# Mutational analysis of a nanobody designed against a BolA family regulator

The target was a BolA family transcriptional regulator from Fastidiosibacteraceae, or possibly one domain of it. Its site combined a helical face, an adjacent β-strand and nearby loops.

Target sequence: MNTLEKEIIDKLEKAFSPSTLELIDETHKHQKHKQFQAGKSHFKLRIASEQLSSLSTLKAHQAIYTCLGELMQTQIHALSIQIDKS

Starting nanobody (VHH, 124 residues): EVQLVESGGGVVQPGGSLRLSCAASGFTFSLSDMYWYRQAAGIERELIASIYSDGTTKYVDSVKGRFTISRDNSENTMYLQMNSLRAEDTGLYYCTAMVFTPIGPDIITFENYWGQGTLVTVSS

The predicted pose of the binder on its target:
């Protein structure tokens, strides 16, 4: 697990104490994408927590995006977020 | 189709000013956080200013007090007012947006989109 993945996981665990947390690097699936940028990562996130389940779908996704802060602008090109109910 | 088109770059003397524009289309502009990056030759792209959907802003120290980011949601346009320009500000300036797209039940993709950039040259 690389430094970026560790930082993402640490931020999410501190913020949401999730019961499920799975982060998958999908950068290889997007190399043909017109917006693909070398050195930027594509992730799929699967997460469940009581805190996120208490929010509307949009609010919960926005909370995760906000939690990652500058990582979303500097290190992560794209993030697909699946929120499971807990 | 998401499009970001920068304009307003050019050649200016040190101490001068420029105003950059970013015309946006293909997404809900008012809900997206928007950013300016710059890239000097031989250097990685640098985030310099942020404007969030709620209108709040952030700047890196090297541009604070000289640059002002703003947005006009009725025109789907973001701006960067650059004052007191210095040779170190020379570079390619990119408009970027965080666009989110629902792709399934409880699944949303957040993706950074980038314009092609507008060149700013500060030389005497």
């Amino acid at each position: 697990m690389n430094t970026l993945e560790k930082e993402i996981i640490d931020k999410l665990e501190k913020a949401f104490s999730p019961s499920t947390l799975e982060l998958i690097d999908e950068t290889h699936k997007h190399q043909k994408h017109k917006q693909f940028q070398a050195g930027k990562s594509h992730f799929k996130l699967r997460i469940a927590s009581e805190q996120l389940s208490s929010l509307s779908t949009l609010k919960a996704h926005q909370a995760i995006y906000t939690c990652l802060g500058e990582l979303m602008q500097t290190q992560i090109h794209a993030l697909s977020i699946q929120i499971d109910k807990s | 189709e998401v499009q970001l088109v920068e304009s307003g770059g050019g050649v200016v003397q040190p101490g001068g000013s420029l105003r950059l524009s970013c015309a946006a289309s293909g997404f809900t502009f008012s809900l997206s956080d928007m950013y300016w990056y710059r890239q000097a030759a031989g250097i990685e792209r640098e985030l310099i200013a942020s404007i969030y959907s709620d209108g709040t802003t952030k700047y890196v120290d090297s541009v604070k007090g000289r640059f002002t980011i703003s947005r006009d949601n009725s025109e789907n346009t973001m701006y960067l007012q650059m004052n007191s320009l210095r040779a170190e500000d020379t570079g390619l300036y990119y408009c970027t947006a965080m666009v989110f797209t629902p792709i399934g039940p409880d699944i949303i993709t957040f993706e950074n989109y980038w314009g092609q950039g507008t060149l700013v040259t500060v030389s005497s």

All structures and outcomes came from computational prediction of the interface, not from measurement. Residues were numbered sequentially along each chain, without an antibody scheme.

In the starting model, CDR3 residues 106 to 112 ran along target residues H77 to I83, pairing backbone to backbone. Binder M98, F100, I108 and F110 covered the helical face, while D33 and Y35 of CDR1 hydrogen-bonded to target Y65. Each mutant was built from and compared with the best design so far, termed the baseline.

## 1. F100Y, D106N and E111Y

The CDR3 mutant F100Y/D106N/E111Y ranked better than the starting design and became the baseline. Y100 stayed against target L58, and its hydroxyl allowed a hydrogen bond to target Q62. N106 kept its backbone bonds and added a side-chain bond to the backbone of target I83. Y111 lay against target H77 and A78 without glutamate's hydrogen bond to H77. This comparison could not apportion the gain among the mutations.

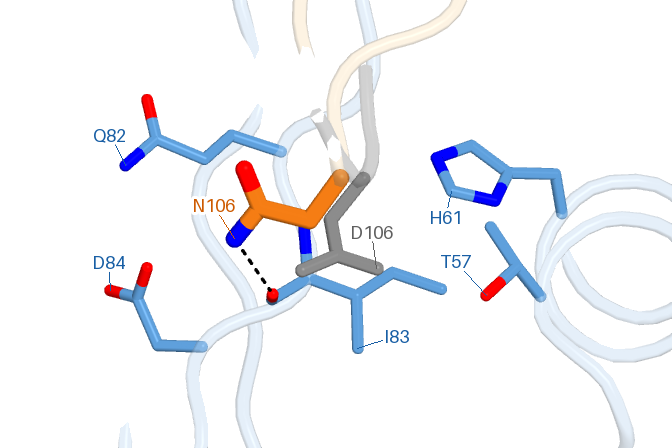
D106N near target H61, Q82 and I83, with the old side chain gray, the new one orange and target residues blue. Each close-up shows one of several predicted models, with close polar atoms joined by dashes; some don't hold up in repeat predictions, and the text doesn't count them.

## 2. N112S

N112S came out behind in the prediction and was dropped. Asparagine had hydrogen-bonded to the backbone of target M72, Q73 and I76 and rested against Q73 and H77. Serine kept the bonds to M72 and I76 but lost the Q73 bond and the packing, probably because of its shorter reach.

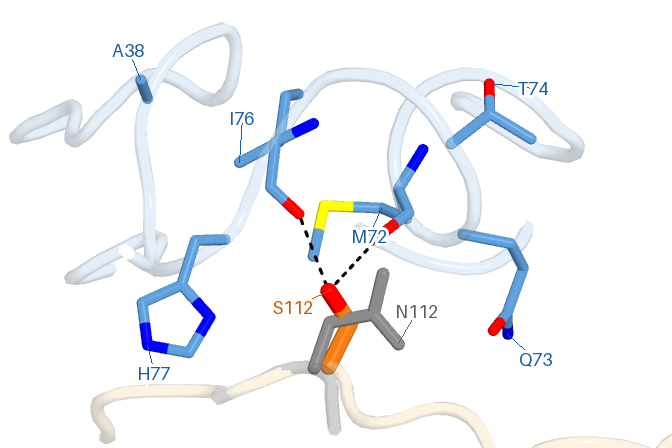
N112S beside target M72, Q73, I76 and H77.

## 3. Y111E

The reversion Y111E underperformed in silico, so tyrosine stayed. Glutamate regained its hydrogen bond to target H77, but binder Y100, N106 and N112 lost bonds elsewhere. An aromatic ring over target H77 and A78 appeared more useful than the restored polar contact.

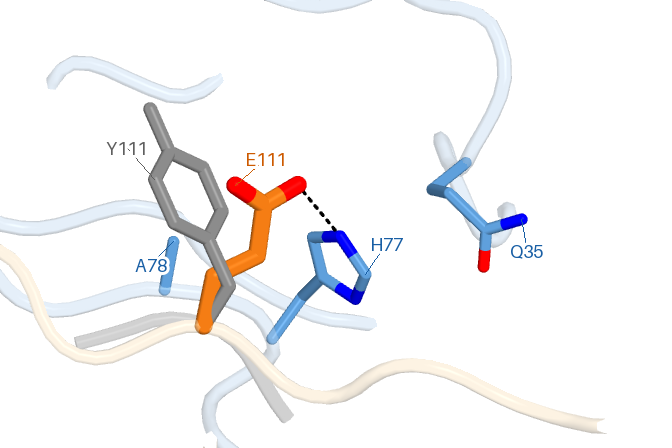
Y111E with target Q35, H77 and A78.

## 4. T96P and N112D

T96P with N112D ranked far worse and was discarded. The nanobody could not be placed reliably, leaving no new contacts to interpret. T96 had only grazed target Q73, but proline may have distorted the base of CDR3. Aspartate at 112 would also lack the amide needed to donate hydrogen bonds to target backbone carbonyls.

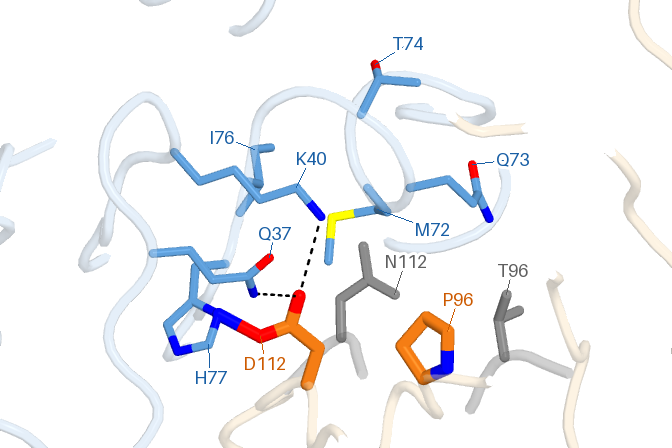
N112D and T96P with target M72, Q73, I76 and H77.

## 5. D33E, I107V and Y111R

The mutant carrying D33E, I107V and Y111R fell far behind in the prediction and was not kept. E33 in CDR1 retained the hydrogen bond to target Y65, and V107 still met target Q82. R111 touched target A78 but no longer covered H77. That loss offered a possible explanation, although the other mutations could have contributed.

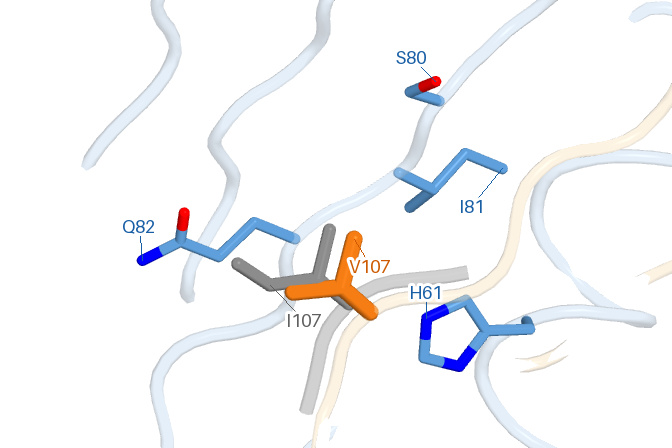
I107V near target H61, S80, I81 and Q82.

## 6. Y52K, I107T and N112S

Together, Y52K, I107T and N112S ranked about level with the baseline, which was retained. Position 52 in CDR2 made no consistent target contact as either residue, and T107 preserved the contact with target Q82. S112 again lost its hold on target Q73, while framework residues Y37 and L47 gained contacts with target T74 and E70, respectively. Since N112S alone had ranked worse, the other mutations may have offset it.

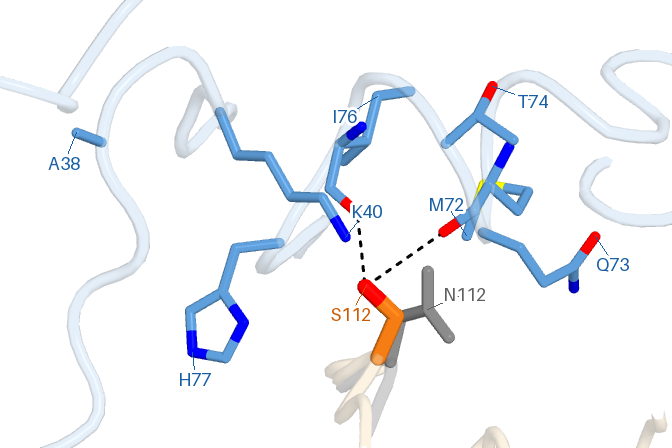
N112S with target K40, M72, Q73, I76 and H77.

## 7. I107T

On its own, I107T outperformed the baseline in silico and was carried forward. Both side chains lay against target Q82, so the local contacts did not explain the gain. Threonine keeps the β-branching that suits an extended strand, and its polarity may be a better match for the neighboring glutamine. Elsewhere, binder Y37 gained a hydrogen bond to target E70.

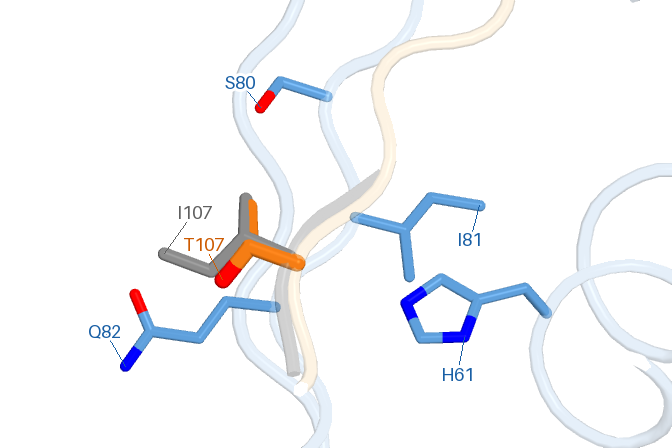
I107T beside target S80, I81 and Q82.

## 8. T109V and N112Q

Combining T109V with N112Q gave a far worse ranking, and neither was adopted. Valine still touched target S80 but had no hydroxyl to bond with it. Q112 kept only the backbone pairing with target H77, suggesting that the longer side chain carried its amide out of register with target M72, Q73 and I76. A salt bridge between binder D54 and target K59 also disappeared.

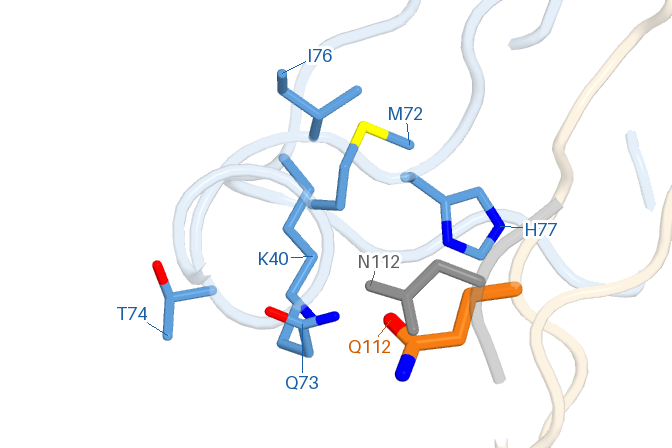
N112Q near target M72, Q73, I76 and H77.

## 9. N106D and Y111P

N106D with Y111P underperformed by a wide margin in silico and was set aside. The model gave no dependable arrangement of the complex. Aspartate at 106 had been compatible with the starting interface, which made proline the likelier cause. It would remove the aromatic contact with target H77 and A78 and could bend the paired strand.

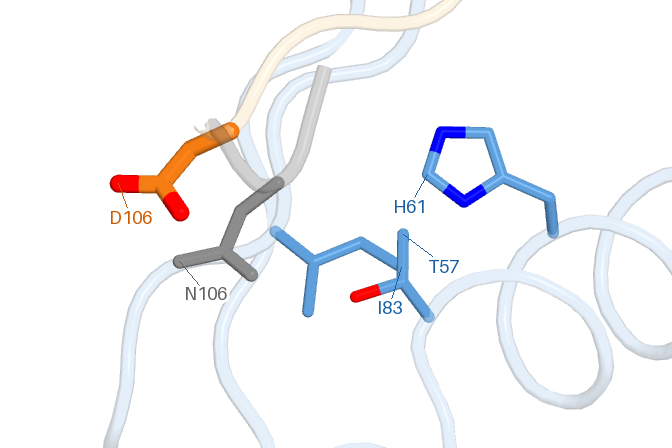
N106D with target T57, H61 and I83.

## 10. T107L and T109S

The T107L/T109S mutant came out far behind in the prediction, and both threonines stayed. Leucine spread from target Q82 onto S80 and I81, whereas S109 lost the hydrogen bond to S80 and only brushed the strand. Binder Y37 and D54 lost their bonds to target E70 and K59. Each mutation removed a β-branched residue, which may have loosened the extended part of CDR3.

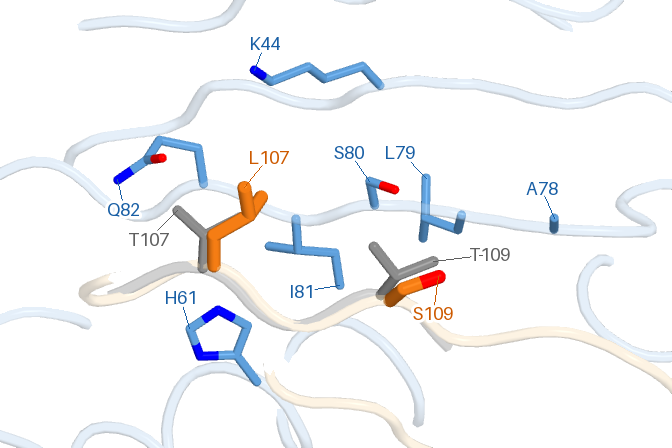
T107L and T109S along target L79, S80, I81 and Q82.

## 11. Y35R, T107I and Y113R

Y35R, T107I and Y113R together ranked far worse and were discarded. The position of the nanobody became uncertain. In the baseline, Y35 had bonded to target Y65 and leaned on target Q73, while Y113 had contacted target H77. Flexible, charged arginines may have replaced these rings poorly, and T107I undid an earlier gain.

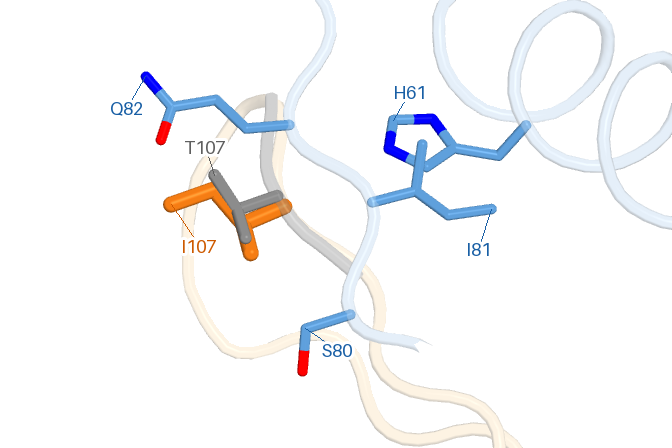
T107I near target H61, S80, I81 and Q82.

## 12. N112S

Applied to the baseline containing T107, N112S underperformed in silico and was not retained. Serine again gave up the bond to the backbone of target Q73 and the packing against Q73 and H77. Binder W114 gained a contact with Q73 as binder Y35 lost one, an exchange that apparently did not compensate.

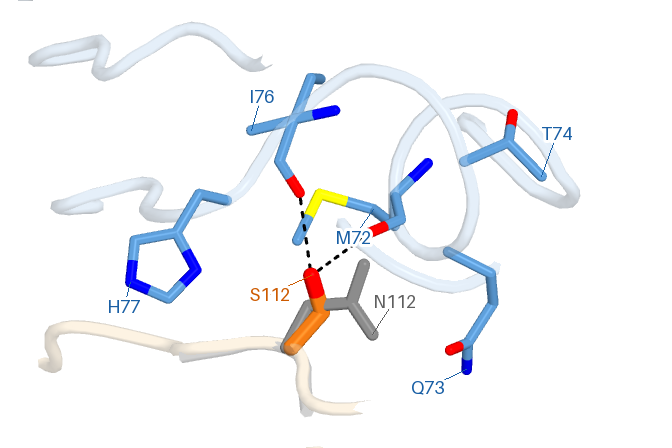
N112S among target M72, Q73, T74, I76 and H77.

## 13. M98F and N106Q

M98F with N106Q finished far behind in the prediction, leaving the baseline unchanged. Direct contacts did not account for this: F98 still met target Y65 and M72, and Q106 kept its backbone bonds to target H61 and I83. However, polar links to target K59, Q62 and E70 were lost elsewhere. The larger side chains, perhaps the rigid ring at 98 especially, may have shifted the nanobody on the helical face.

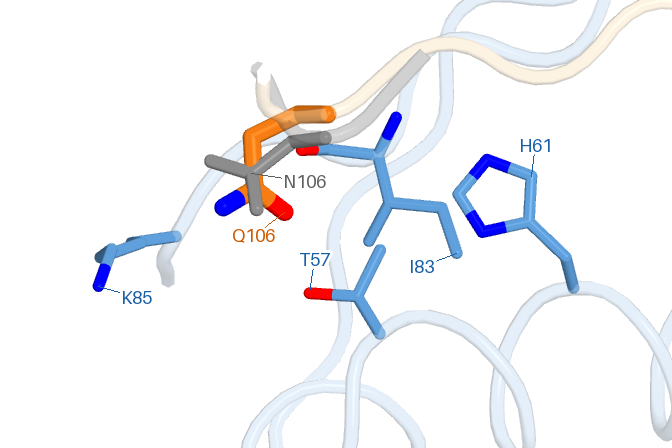
N106Q with target T57, H61, I83 and K85.

## 14. N106D and N112G

The N106D/N112G mutant ranked far worse and was dropped. Both positions kept their backbone hydrogen bonds, but glycine removed the side-chain contacts with target M72, Q73, I76 and H77, and may have made CDR3 more flexible. Links to target K59 and E70 were also lost. The effect of the added charge at 106 could not be separated.

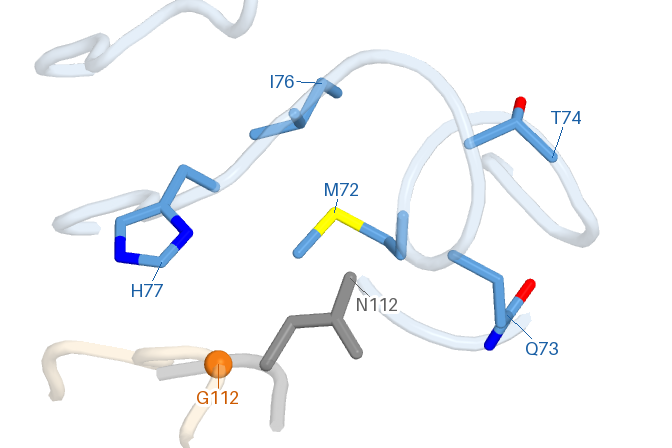
N112G beside target M72, Q73, I76 and H77.

## 15. Y52K

Y52K alone left the ranking essentially unchanged and was not adopted. Both residues only skimmed the target helix around Y65 and T66, consistent with a peripheral position. Binder Y100 lost its hydrogen bond to target Q62 without evident cost.

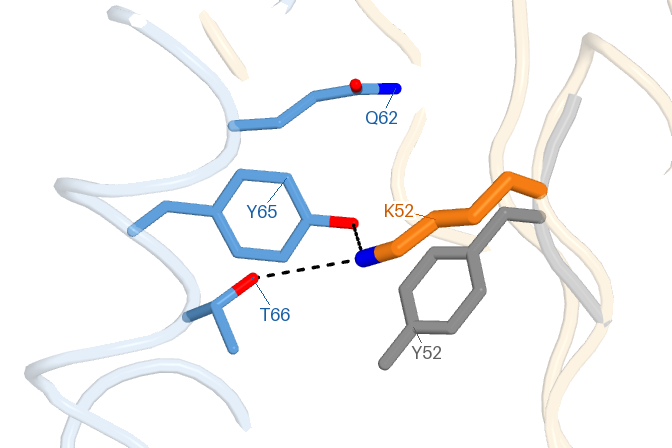
Y52K near target Q62, Y65 and T66.

## 16. M98I and N112S

M98I with N112S came out ahead in the prediction and became the baseline. Isoleucine kept methionine's contacts with target Y65 and M72 and also reached Q73. S112 bonded to target I76 and H77 but released M72 and Q73. Binder S53 and Y100 gained contacts with target Q62, and binder L47 with target E70. Because N112S alone had ranked worse on the same baseline, I98 plausibly compensated by taking over the packing at Q73. M98I was not tested alone, so whether serine helped alongside it remained unknown.

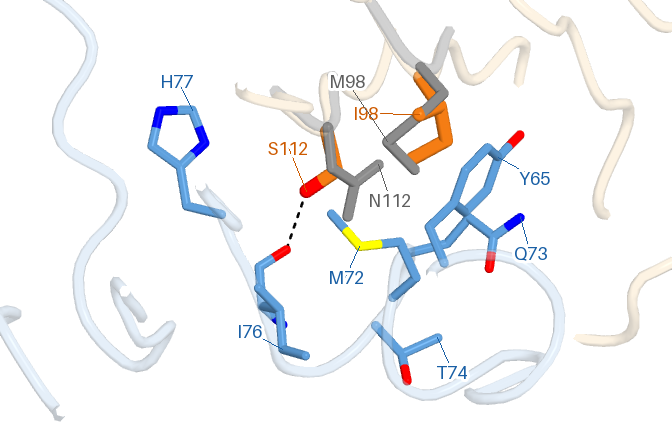
N112S and M98I with target Y65, M72, Q73, I76 and H77.

## 17. Y100F, T109N and F110T

Y100F, T109N and F110T together underperformed heavily in silico and were discarded. F110 had nestled among target H61, Y65 and I81, whereas threonine touched M72 and kept the backbone pairing with L79. F100 moved from target L58 and Q62 to Y65, and N109 preserved the bond to target S80. Loss of the ring at 110 was the likeliest cause, though it was not isolated.

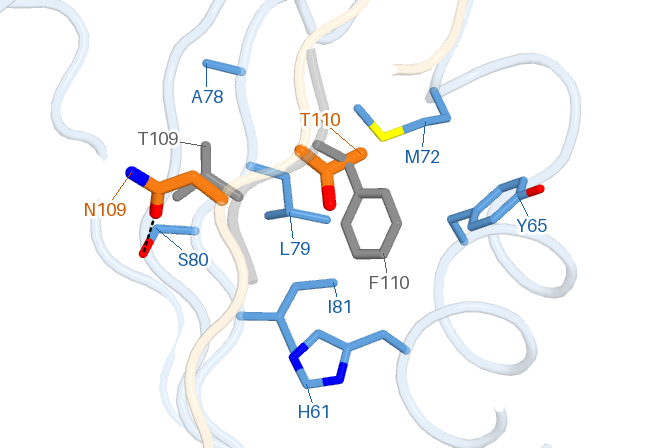
F110T and T109N with target H61, Y65, L79, S80 and I81.

## Final design

Mutant 16 was the best overall and ranked far better than the start, with a confidently predicted interface. It carried M98I, F100Y, D106N, I107T, E111Y and N112S, all in CDR3.

Final sequence: EVQLVESGGGVVQPGGSLRLSCAASGFTFSLSDMYWYRQAAGIERELIASIYSDGTTKYVDSVKGRFTISRDNSENTMYLQMNSLRAEDTGLYYCTAIVYTPIGPNTITFYSYWGQGTLVTVSS

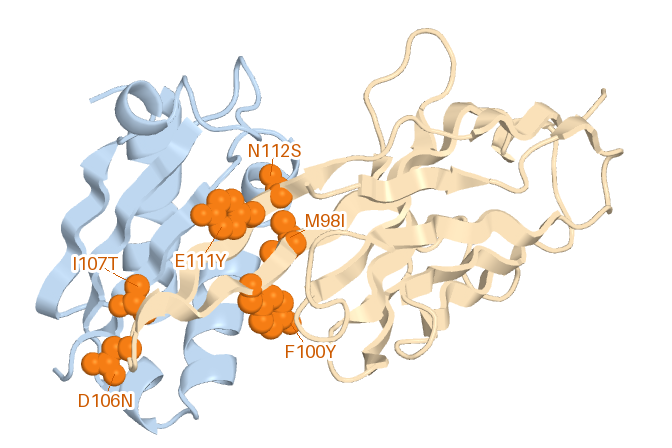
The final complex, with the target pale blue, the binder pale orange and side chains that differ from the start as orange spheres.

## What the predictions favored

The predictions favored an extended CDR3 whose residues 106, 108, 110 and 112 paired with the backbone of target I83, I81, L79 and H77. Single mutations supported threonine over isoleucine at binder position 107, beside target Q82, and tyrosine over glutamate at 111, against target H77 and A78. Combined mutants suggested keeping threonine at 109 for target S80 and an aromatic ring at 110 for target H61, Y65 and I81.

Binder position 112 was best served by a short, neutral hydrogen-bond donor: asparagine alongside M98, with serine accommodated alongside I98. Position 98 suited an aliphatic side chain against target Y65 and M72. Around this core, binder D33 and Y35 bonded to target Y65, Y37 to E70, S53 and Y100 to Q62, and D54 to K59.

The predictions disfavored mutants with proline in CDR3, glycine, aspartate or glutamine at 112, phenylalanine at 98, a small residue at 110, or arginine in place of interface tyrosines. These changes appeared only alongside other mutations, so their individual costs to predicted binding remained inferences.